# Binding a strand and its neighbouring helix on a sugar N-acetyltransferase

A site that combines an exposed β-strand with a helix poses a mixed chemical problem. Backbone groups need hydrogen-bond partners, nonpolar side chains need cover, and the charges scattered among them need either water or a polar partner. Here that site belongs to UDP-4-amino-4,6-dideoxy-N-acetyl-beta-L-altrosamine N-acetyltransferase from Campylobacterales. Every structure and binding effect described below is predicted by computation; none was measured in a laboratory.

Target sequence: MQILLLVRGGGQIIDAICLELENYVDLRECEHKEILKYRNDLRVKSNLYNQHEISFNEHFAFVESLKHNPNKQYFAIKFCSQIIGSVNFIFRNAKEVEFGFFANPNLKVGGIGRVLEQISLFYVFHILGAKRLCLEVFCSNKAVINLHKKFGFLSNGTKLVGNKEVLEMSLKR

Starting 66-residue minibinder: MVIVIFLRIGGRRYVLVVEALPNKVRFTLTLVDDDDDDDDDDDDSFSSRLVRAFLLLRYWQRRRRR

The predicted pose of the binder on its target:
Amino acid sequence: MQILLLVRGGGQIIDAICLELENYVDLRECEHKEILKYRNDLRVKSNLYNQHEISFNEHFAFVESLKHNPNKQYFAIKFCSQIIGSVNFIFRNAKEVEFGFFANPNLKVGGIGRVLEQISLFYVFHILGAKRLCLEVFCSNKAVINLHKKFGFLSNGTKLVGNKEVLEMSLKR
Amino acid sequence: MVIVIFLRIGGRRYVLVVEALPNKVRFTLTLVDDDDDDDDDDDDSFSSRLVRAFLLLRYWQRRRRR
């Protein structure tokens, strides 16, 4: 669809800002390599459950599996054609969605996590129409826990994943 | 699905267009009118916060390119 209204506002159209969530299944190979490089960065993978380095062949197989699994959505987040991060959604059922994200670790943007969370909330609640958004975060990751609390997430308890304690949080619509 | 949201932030008018397709969601934010009015109220709605986040990213992107 075109944005026809933009050409009628007194003849002035000033820089458009474009942000896209693009499904991993539609990314080009170079974009997959870029995402994987960010995923494998120590600053990113140290906050994820699977901390071993992911090979491109492992990543490719994962992406192929996504083509046949309607319960998982993985997106590159592109800001003006630049990949700034990744967000994923796992559908527990029609009303409950689990999510996670990571930023391009080389971005020096204060508050990038808040931006990514804001985009995720819009998608889940206004586009998907879910009722509850859930997440898991290492208890040691106080900064990310505080970020989620500022968006209204409440703690639902803890569990162990491997030998690390994980906080479960959720937000209702 | 297409959502069109008109916003006023800091005395400026914006249009946010959200296009949702099965494998892609595109957010397009455009400044429509730079200084057209007498109502300077900032909106704290969810849409306004999203737009402010996009403007922050734009500011950061411009600084990095320098």
């Amino acid at each position: 669809m075109q944005i026809l209204l933009l050409v009628r506002g007194g003849g002035q159209i000033i820089d458009a800002i474009c942000l896209e969530l693009e499904n991993y299944v539609d990314l080009r190979e170079c974009e997959h390599k870029e995402i994987l490089k960010y995923r494998n960065d120590l600053r990113v993978k140290s906050n994820l459950y699977n901390q071993h380095e992911i090979s491109f062949n492992e990543h490719f197989a994962f992406v192929e599996s996504l083509k046949h699994n309607p319960n998982k959505q993985y997106f590159a987040i592109k800001f003006c054609s630049q990949i700034i991060g990744s967000v994923n959604f796992i559908f527990r059922n029609a009303k409950e969605v689990e999510f996670g994200f990571f930023a391009n670790p080389n971005l020096k943007v204060g508050g990038i996590g808040r931006v990514l969370e804001q985009i995720s909330l819009f998608y889940v609640f206004h586009i998907l129409g879910a009722k509850r958004l859930c997440l898991e975060v290492f208890c040691s990751n106080k900064a990310v826990i505080n970020l989620h609390k500022k968006f209204g997430f409440l703690s639902n308890g803890t569990k162990l994943v491997g030998n690390k304690e994980v906080l479960e949080m959720s937000l209702k619509r | 699905m297409v959502i069109v949201i008109f916003l006023r932030i800091g005395g400026r008018r914006y249009v946010l267009v959200v296009e949702a397709l099965p494998n892609k969601v595109r957010f397009t934010l455009t400044l429509v009118d730079d200084d057209d009015d007498d109502d300077d109220d900032d909106d704290d709605s969810f849409s306004s916060r999203l737009v402010r986040a996009f403007l922050l990213l734009r500011y950061w992107q411009r600084r990095r390119r320098r």

The binder's third strand pairs with the target strand running through I17, L19 and L21, while the binder's helix lies across target V115, I119 and F122. Each step makes one or more substitutions in the running best, which is initially this starting design.

## The binder's sheet and the target strand

Step 1 makes L31->A at the end of the third strand, and predicted affinity is essentially unchanged. The leucine rests against target I14. Alanine gives up that packing but forms backbone hydrogen bonds with target I14 and D15, and binder T30 now reaches target I13. These changes may offset one another, and the substitution is not kept.

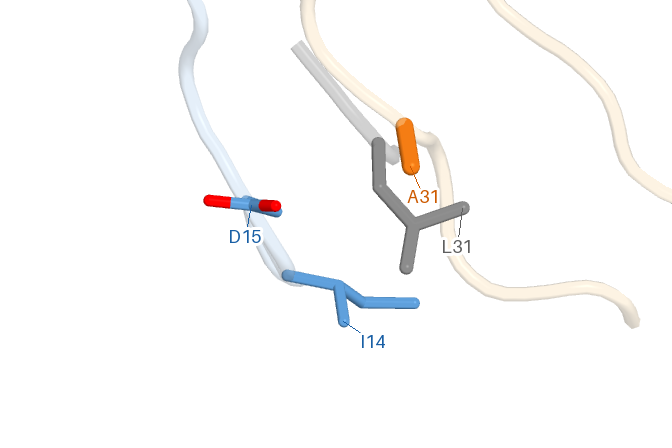
L31->A beside target I14 and D15, with the old side chain in gray, the new one in orange and target residues in blue. Each close-up shows one of several predicted models, with close polar atoms joined by dashes; a bond that most other predictions lack is treated as absent in the text.

Step 2 combines V25->Y and R26->Y in the third strand with W60->F in the helix, giving a far poorer predicted binder. Originally, binder V25 sits among target L21, Y123 and I127, binder R26 forms a salt bridge with target E20, and binder W60 covers target L107 to V109. The variant cannot be placed reliably on the target. Crowding by tyrosine and loss of the charge pair are plausible causes, but neither is isolated.

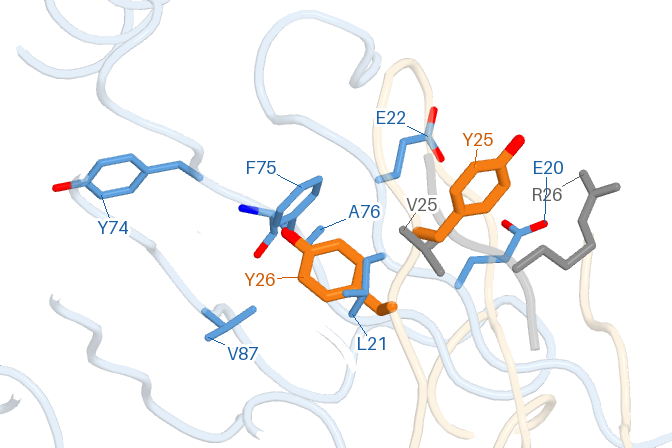
V25->Y and R26->Y laid onto the earlier pose, near target E20, L21, E22 and F75.

With V2->L in the first strand, step 3 leaves predicted affinity about where it was. The valine touches target M1, whereas leucine finds no lasting partner, which suggests that this peripheral contact contributes little.

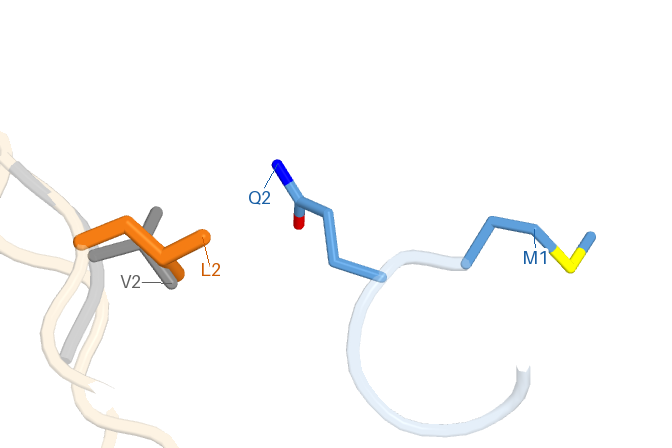
V2->L beside target M1 and Q2.

Step 4, R58->Q in the helix, is also expected to make little difference to affinity. Glutamine keeps the arginine's packing against target I17 but loses its salt bridge to target D15. Such a pair can be worth little when water solvates the separate charges almost as well.

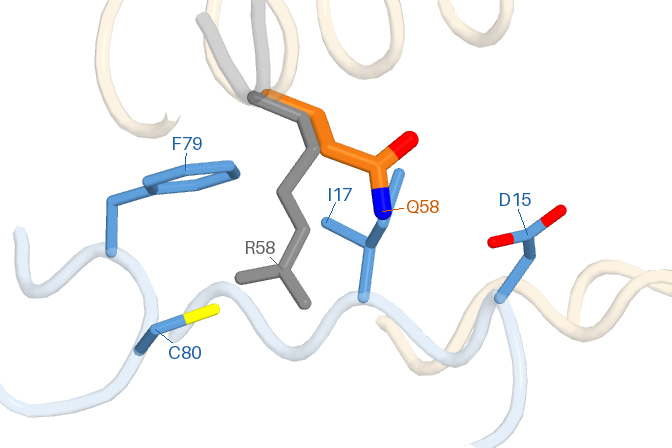
R58->Q with target D15, I17, F79 and C80.

Step 5 makes F27->Y in the middle of the third strand, and predicted affinity decreases sharply. Binder F27 pairs its backbone with target L19 and lays its ring against target L19 and F122. With tyrosine, no dependable complex emerges. The only addition is a hydroxyl, so this nonpolar site probably lacks either room for it or a hydrogen-bond partner.

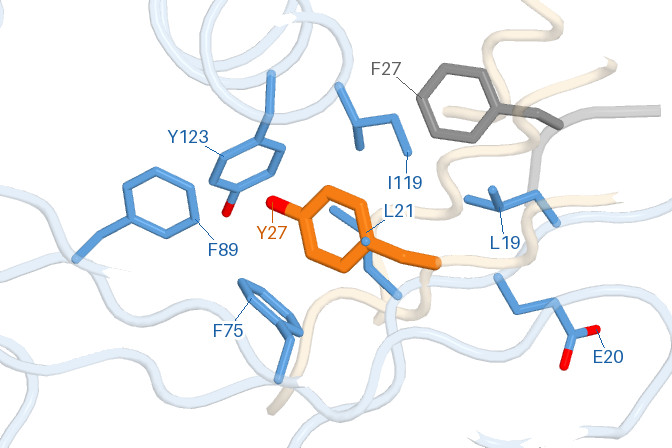
F27->Y laid onto the earlier pose, among target L19, L21, F75, I119 and Y123.

## The helix's C-terminal end

Step 6 introduces L57->M, with no appreciable change in predicted affinity. Methionine retains the leucine's contacts with target F79 and V115 and extends to target I84 and V109. Neighbouring helix residues gain packing too, while the binder's sheet loses some, including that of binder V25 against target L21. A longer local reach need not improve the whole interface.

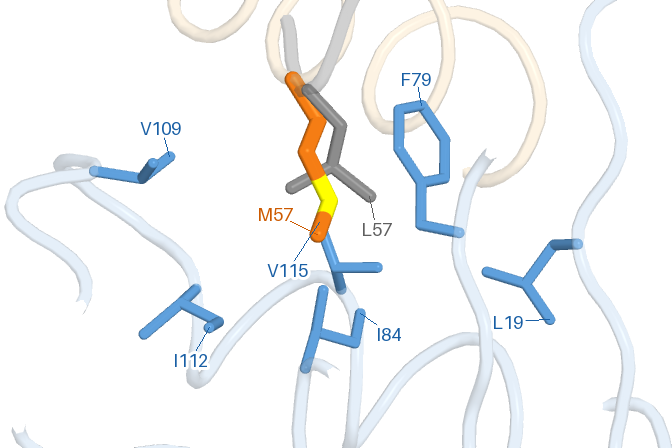
L57->M among target F79, I84, V109 and V115.

In step 7, W60->A yields a comparable predicted binder. Tryptophan spreads over target L107, K108 and V109 and hydrogen-bonds to the K108 backbone; alanine touches only V109. Either the large ring adds little, or new packing elsewhere, such as binder R58 against target F79 and C80, compensates. The starting design remains the running best.

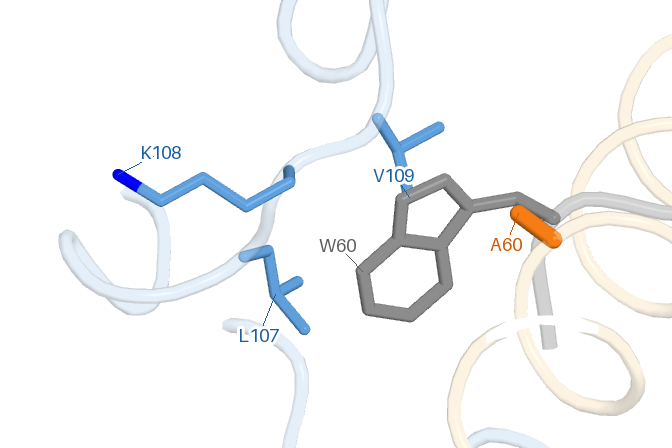
W60->A beside target L107, K108 and V109.

## Along the paired strands and the adjoining helix

Step 8 puts K24->D, V25->I and L31->Y into the third strand, a combination expected to reduce affinity greatly. Beforehand, binder K24 lies against target E22, binder V25 against target L21, Y123 and I127, and binder L31 against target I14. The variant has no trustworthy placement. Aspartate might repel target E22, and the larger side chains might not fit, but their effects cannot be separated.

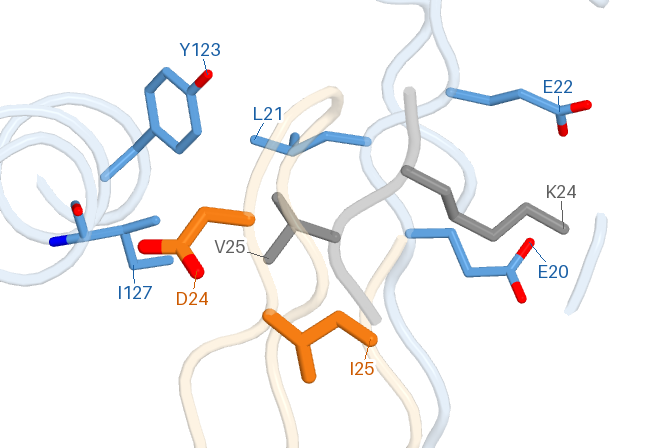
V25->I and K24->D laid onto the earlier pose, near target L21, E22, Y123 and I127.

Step 9 joins D34->T in a loop to L55->R and L57->F in the helix, and predicted affinity decreases. Binder position 34 has no stable contact either way, and position 55 loses a glancing one with target I17. At position 57, phenylalanine merely grazes target V115, where leucine fitted against both V115 and F79. The binder shifts, and its L29 stops packing against target I17. A rigid ring may fit less easily than leucine or methionine, although the new arginine could also contribute.

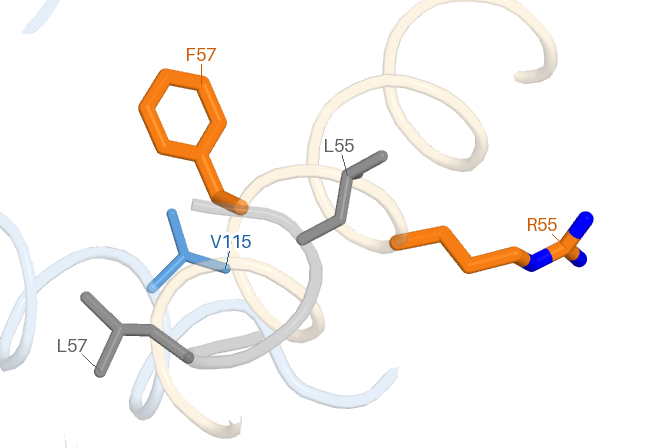
L57->F and L55->R near target V115, with the old binder laid onto the new pose.

Step 10 makes R26->Q, L29->I and L31->V in the third strand, producing a poorer predicted binder. Glutamine still lies across target C18 and E20 but cannot form the salt bridge. Isoleucine keeps the backbone pairing with target I17 but loses the side-chain packing. Valine retains contact with target I14, adds D15 and hydrogen-bonds to both backbones. The losses at binder positions 26 and 29 are the likelier causes, since position 31 tolerated shortening in step 1.

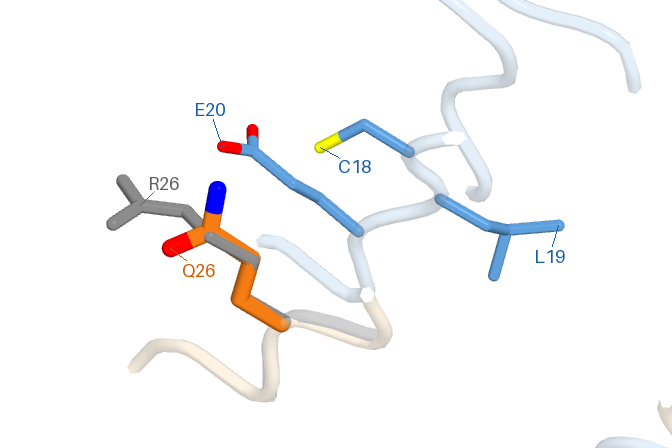
R26->Q beside target C18, L19 and E20.

In step 11, I5->V in the first strand, R26->E in the third and R49->V in the helix lower predicted affinity steeply. Binder I5 originally contacts target F122, and binder R49 only brushes target Q118. The variant's position is too uncertain to read new contacts. Glutamate would face target E20 with a like charge, so repulsion is a reasonable suspect, though this substitution is not tested alone.

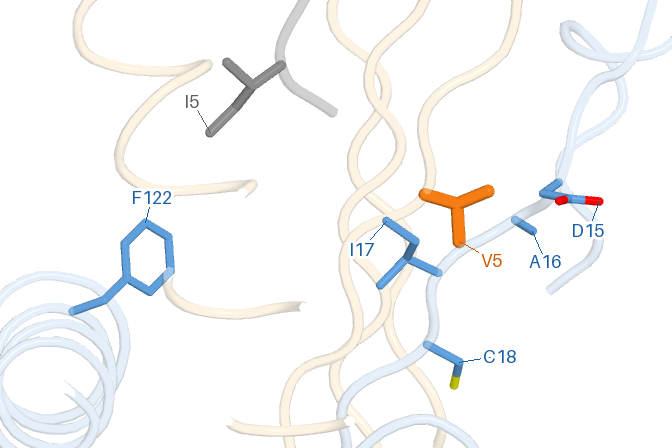
I5->V laid onto the earlier pose, with target D15, I17, C18 and F122.

## Around the target helix and its preceding loop

Step 12 makes L50->H in the binder's helix, and the result is a much poorer predicted binder. Leucine nestles among target Q118, I119 and F122. Histidine holds no consistent contact, and the binder moves. A polar, flat ring probably suits this largely nonpolar spot less well than leucine's branched hydrocarbon.

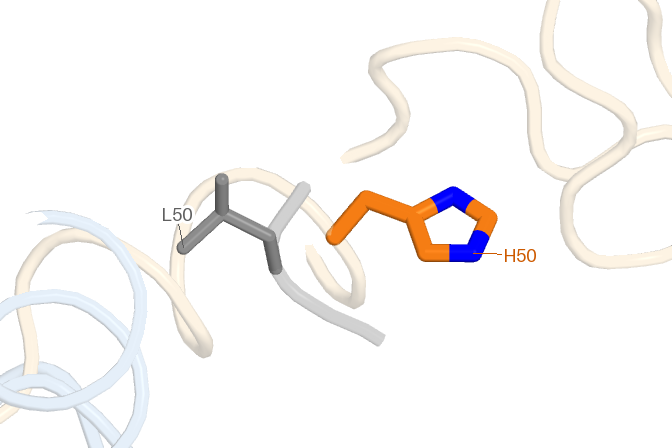
L50->H, with the old binder laid onto the new pose and no target residue close enough to be drawn.

Step 13 makes F46->E one helical turn earlier, and predicted affinity increases. Phenylalanine lies against target L121, F122 and H126. Glutamate keeps the H126 contact and forms a salt bridge with target R173. Although the old contacts look largely hydrophobic, a positive charge is within reach, and pairing with it apparently outweighs the lost packing. This variant becomes the running best.

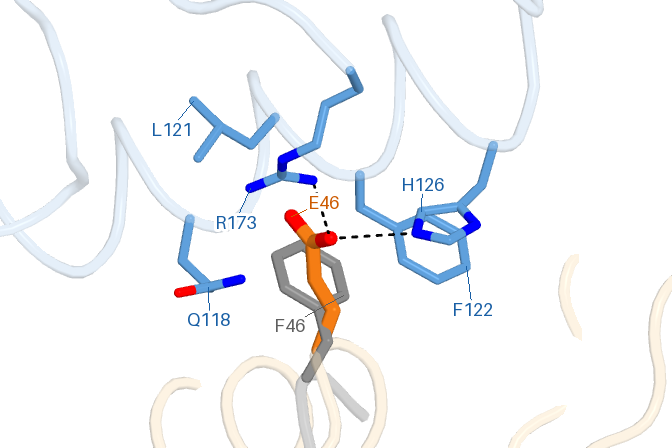
F46->E with target L121, F122, H126 and R173.

Step 14 adds I5->L and F27->A in the sheet and W60->R in the helix, which together are expected to reduce affinity severely. In the running best, binder I5 and F27 both meet target F122, with F27 also on target L19, while binder W60 now touches just target V109. No reliable bound arrangement is found for the variant. Removing the phenyl ring may leave a cavity, consistent with that position's sensitivity in step 5, but the other substitutions are not ruled out.

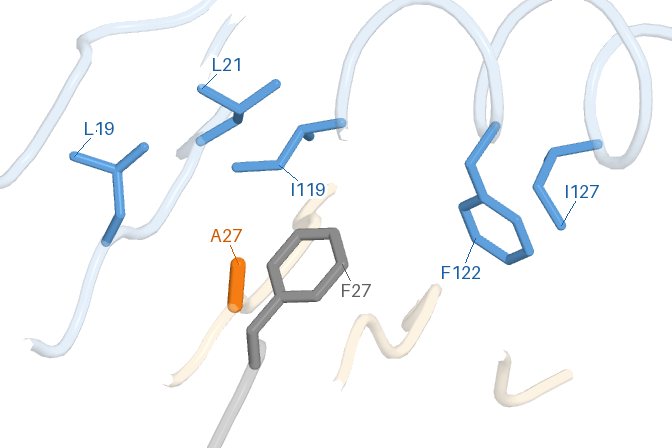
F27->A among target L19, L21, I119, F122 and I127.

Step 15 brings R58->A, W60->R and R64->L to the helix's C-terminal end, giving a better predicted binder. Alanine gives up the salt bridge to target D15 and a hydrogen bond to the target A16 backbone, but keeps target I17 and adds F79. The new arginine at binder position 60 retains target V109 and reaches G110, hydrogen-bonding to its backbone. Leucine settles against target V109, where binder R64 only skimmed target L107 and K108.

Elsewhere, binder F27 gains contact with target L21, while binder R62 loses its salt bridge to target D15. Nonpolar cover and a backbone hydrogen bond may suit this region better than the old charge pairs, but credit belongs to the group. All three substitutions join E46 in the running best.

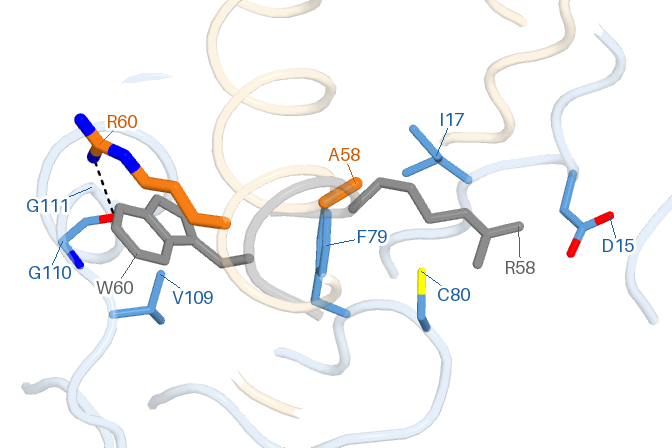
R58->A and W60->R with target D15, I17, F79, V109 and G110.

Step 16 makes L50->F in the helix, and predicted affinity falls a long way. Both side chains contact target Q118 and I119, so the local contacts do not explain the drop. Elsewhere the helix gains some packing, but binder I3, A20 and V25 lose theirs against target F122, I127 and L21, respectively. The larger ring may disturb how the sheet sits. Taken with histidine, it suggests that shape matters here as well as hydrophobicity.

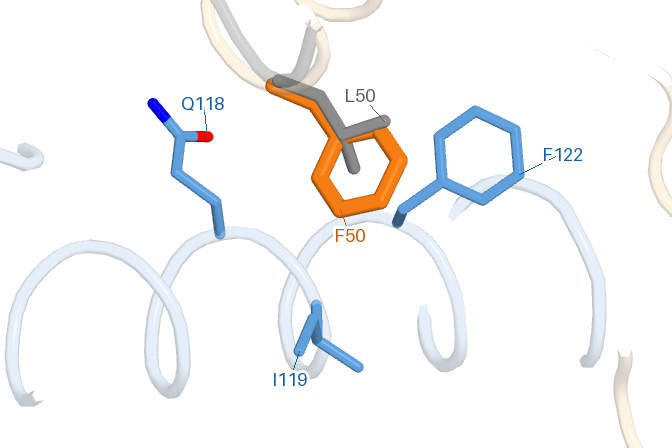
L50->F beside target Q118, I119 and F122.

## The whole interface

The best design overall comes from step 15 and carries F46->E, R58->A, W60->R and R64->L. It is a far better predicted binder than the start, with a confidently modelled interface.

Final sequence: MVIVIFLRIGGRRYVLVVEALPNKVRFTLTLVDDDDDDDDDDDDSESSRLVRAFLLLAYRQRRLRR

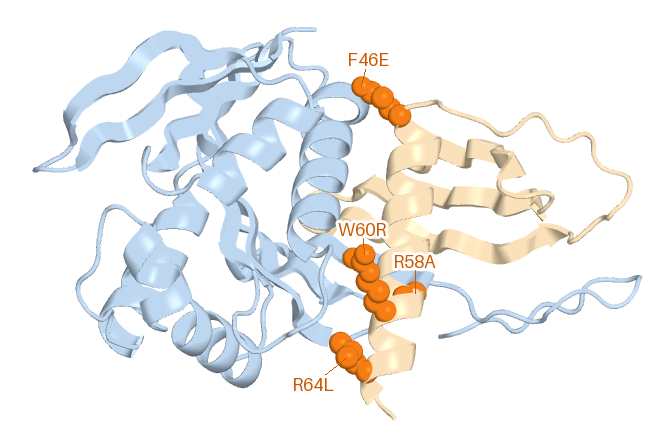
The final complex, with the target in pale blue, the binder in pale orange and side chains that differ from the start as orange spheres.

The predictions favor a binder strand whose V25, F27 and L29 pair with the backbone of target L21, L19 and I17, beside a closely fitted nonpolar core. Single substitutions argue most clearly for phenylalanine at binder position 27 and leucine at 50. Support for valine at 25, leucine at 29 and arginine at 26, opposite target E20, comes only from combined substitutions. Binder F54 also packs broadly in this core but is never varied.

Around the core, the predictions favor glutamate at binder position 46, facing target R173 and H126, and leucine or methionine at 57. They also favor binder A58, R60 and L64 as a set, against target F79, V109 and G110. Binder positions 2 and 31 tolerate at least modest changes, and a salt bridge to target D15 appears dispensable. What they disfavor is an added hydroxyl at binder position 27, a histidine or phenylalanine ring at 50 and, less certainly, shrinking 27, enlarging 25 or removing the positive charge at 26.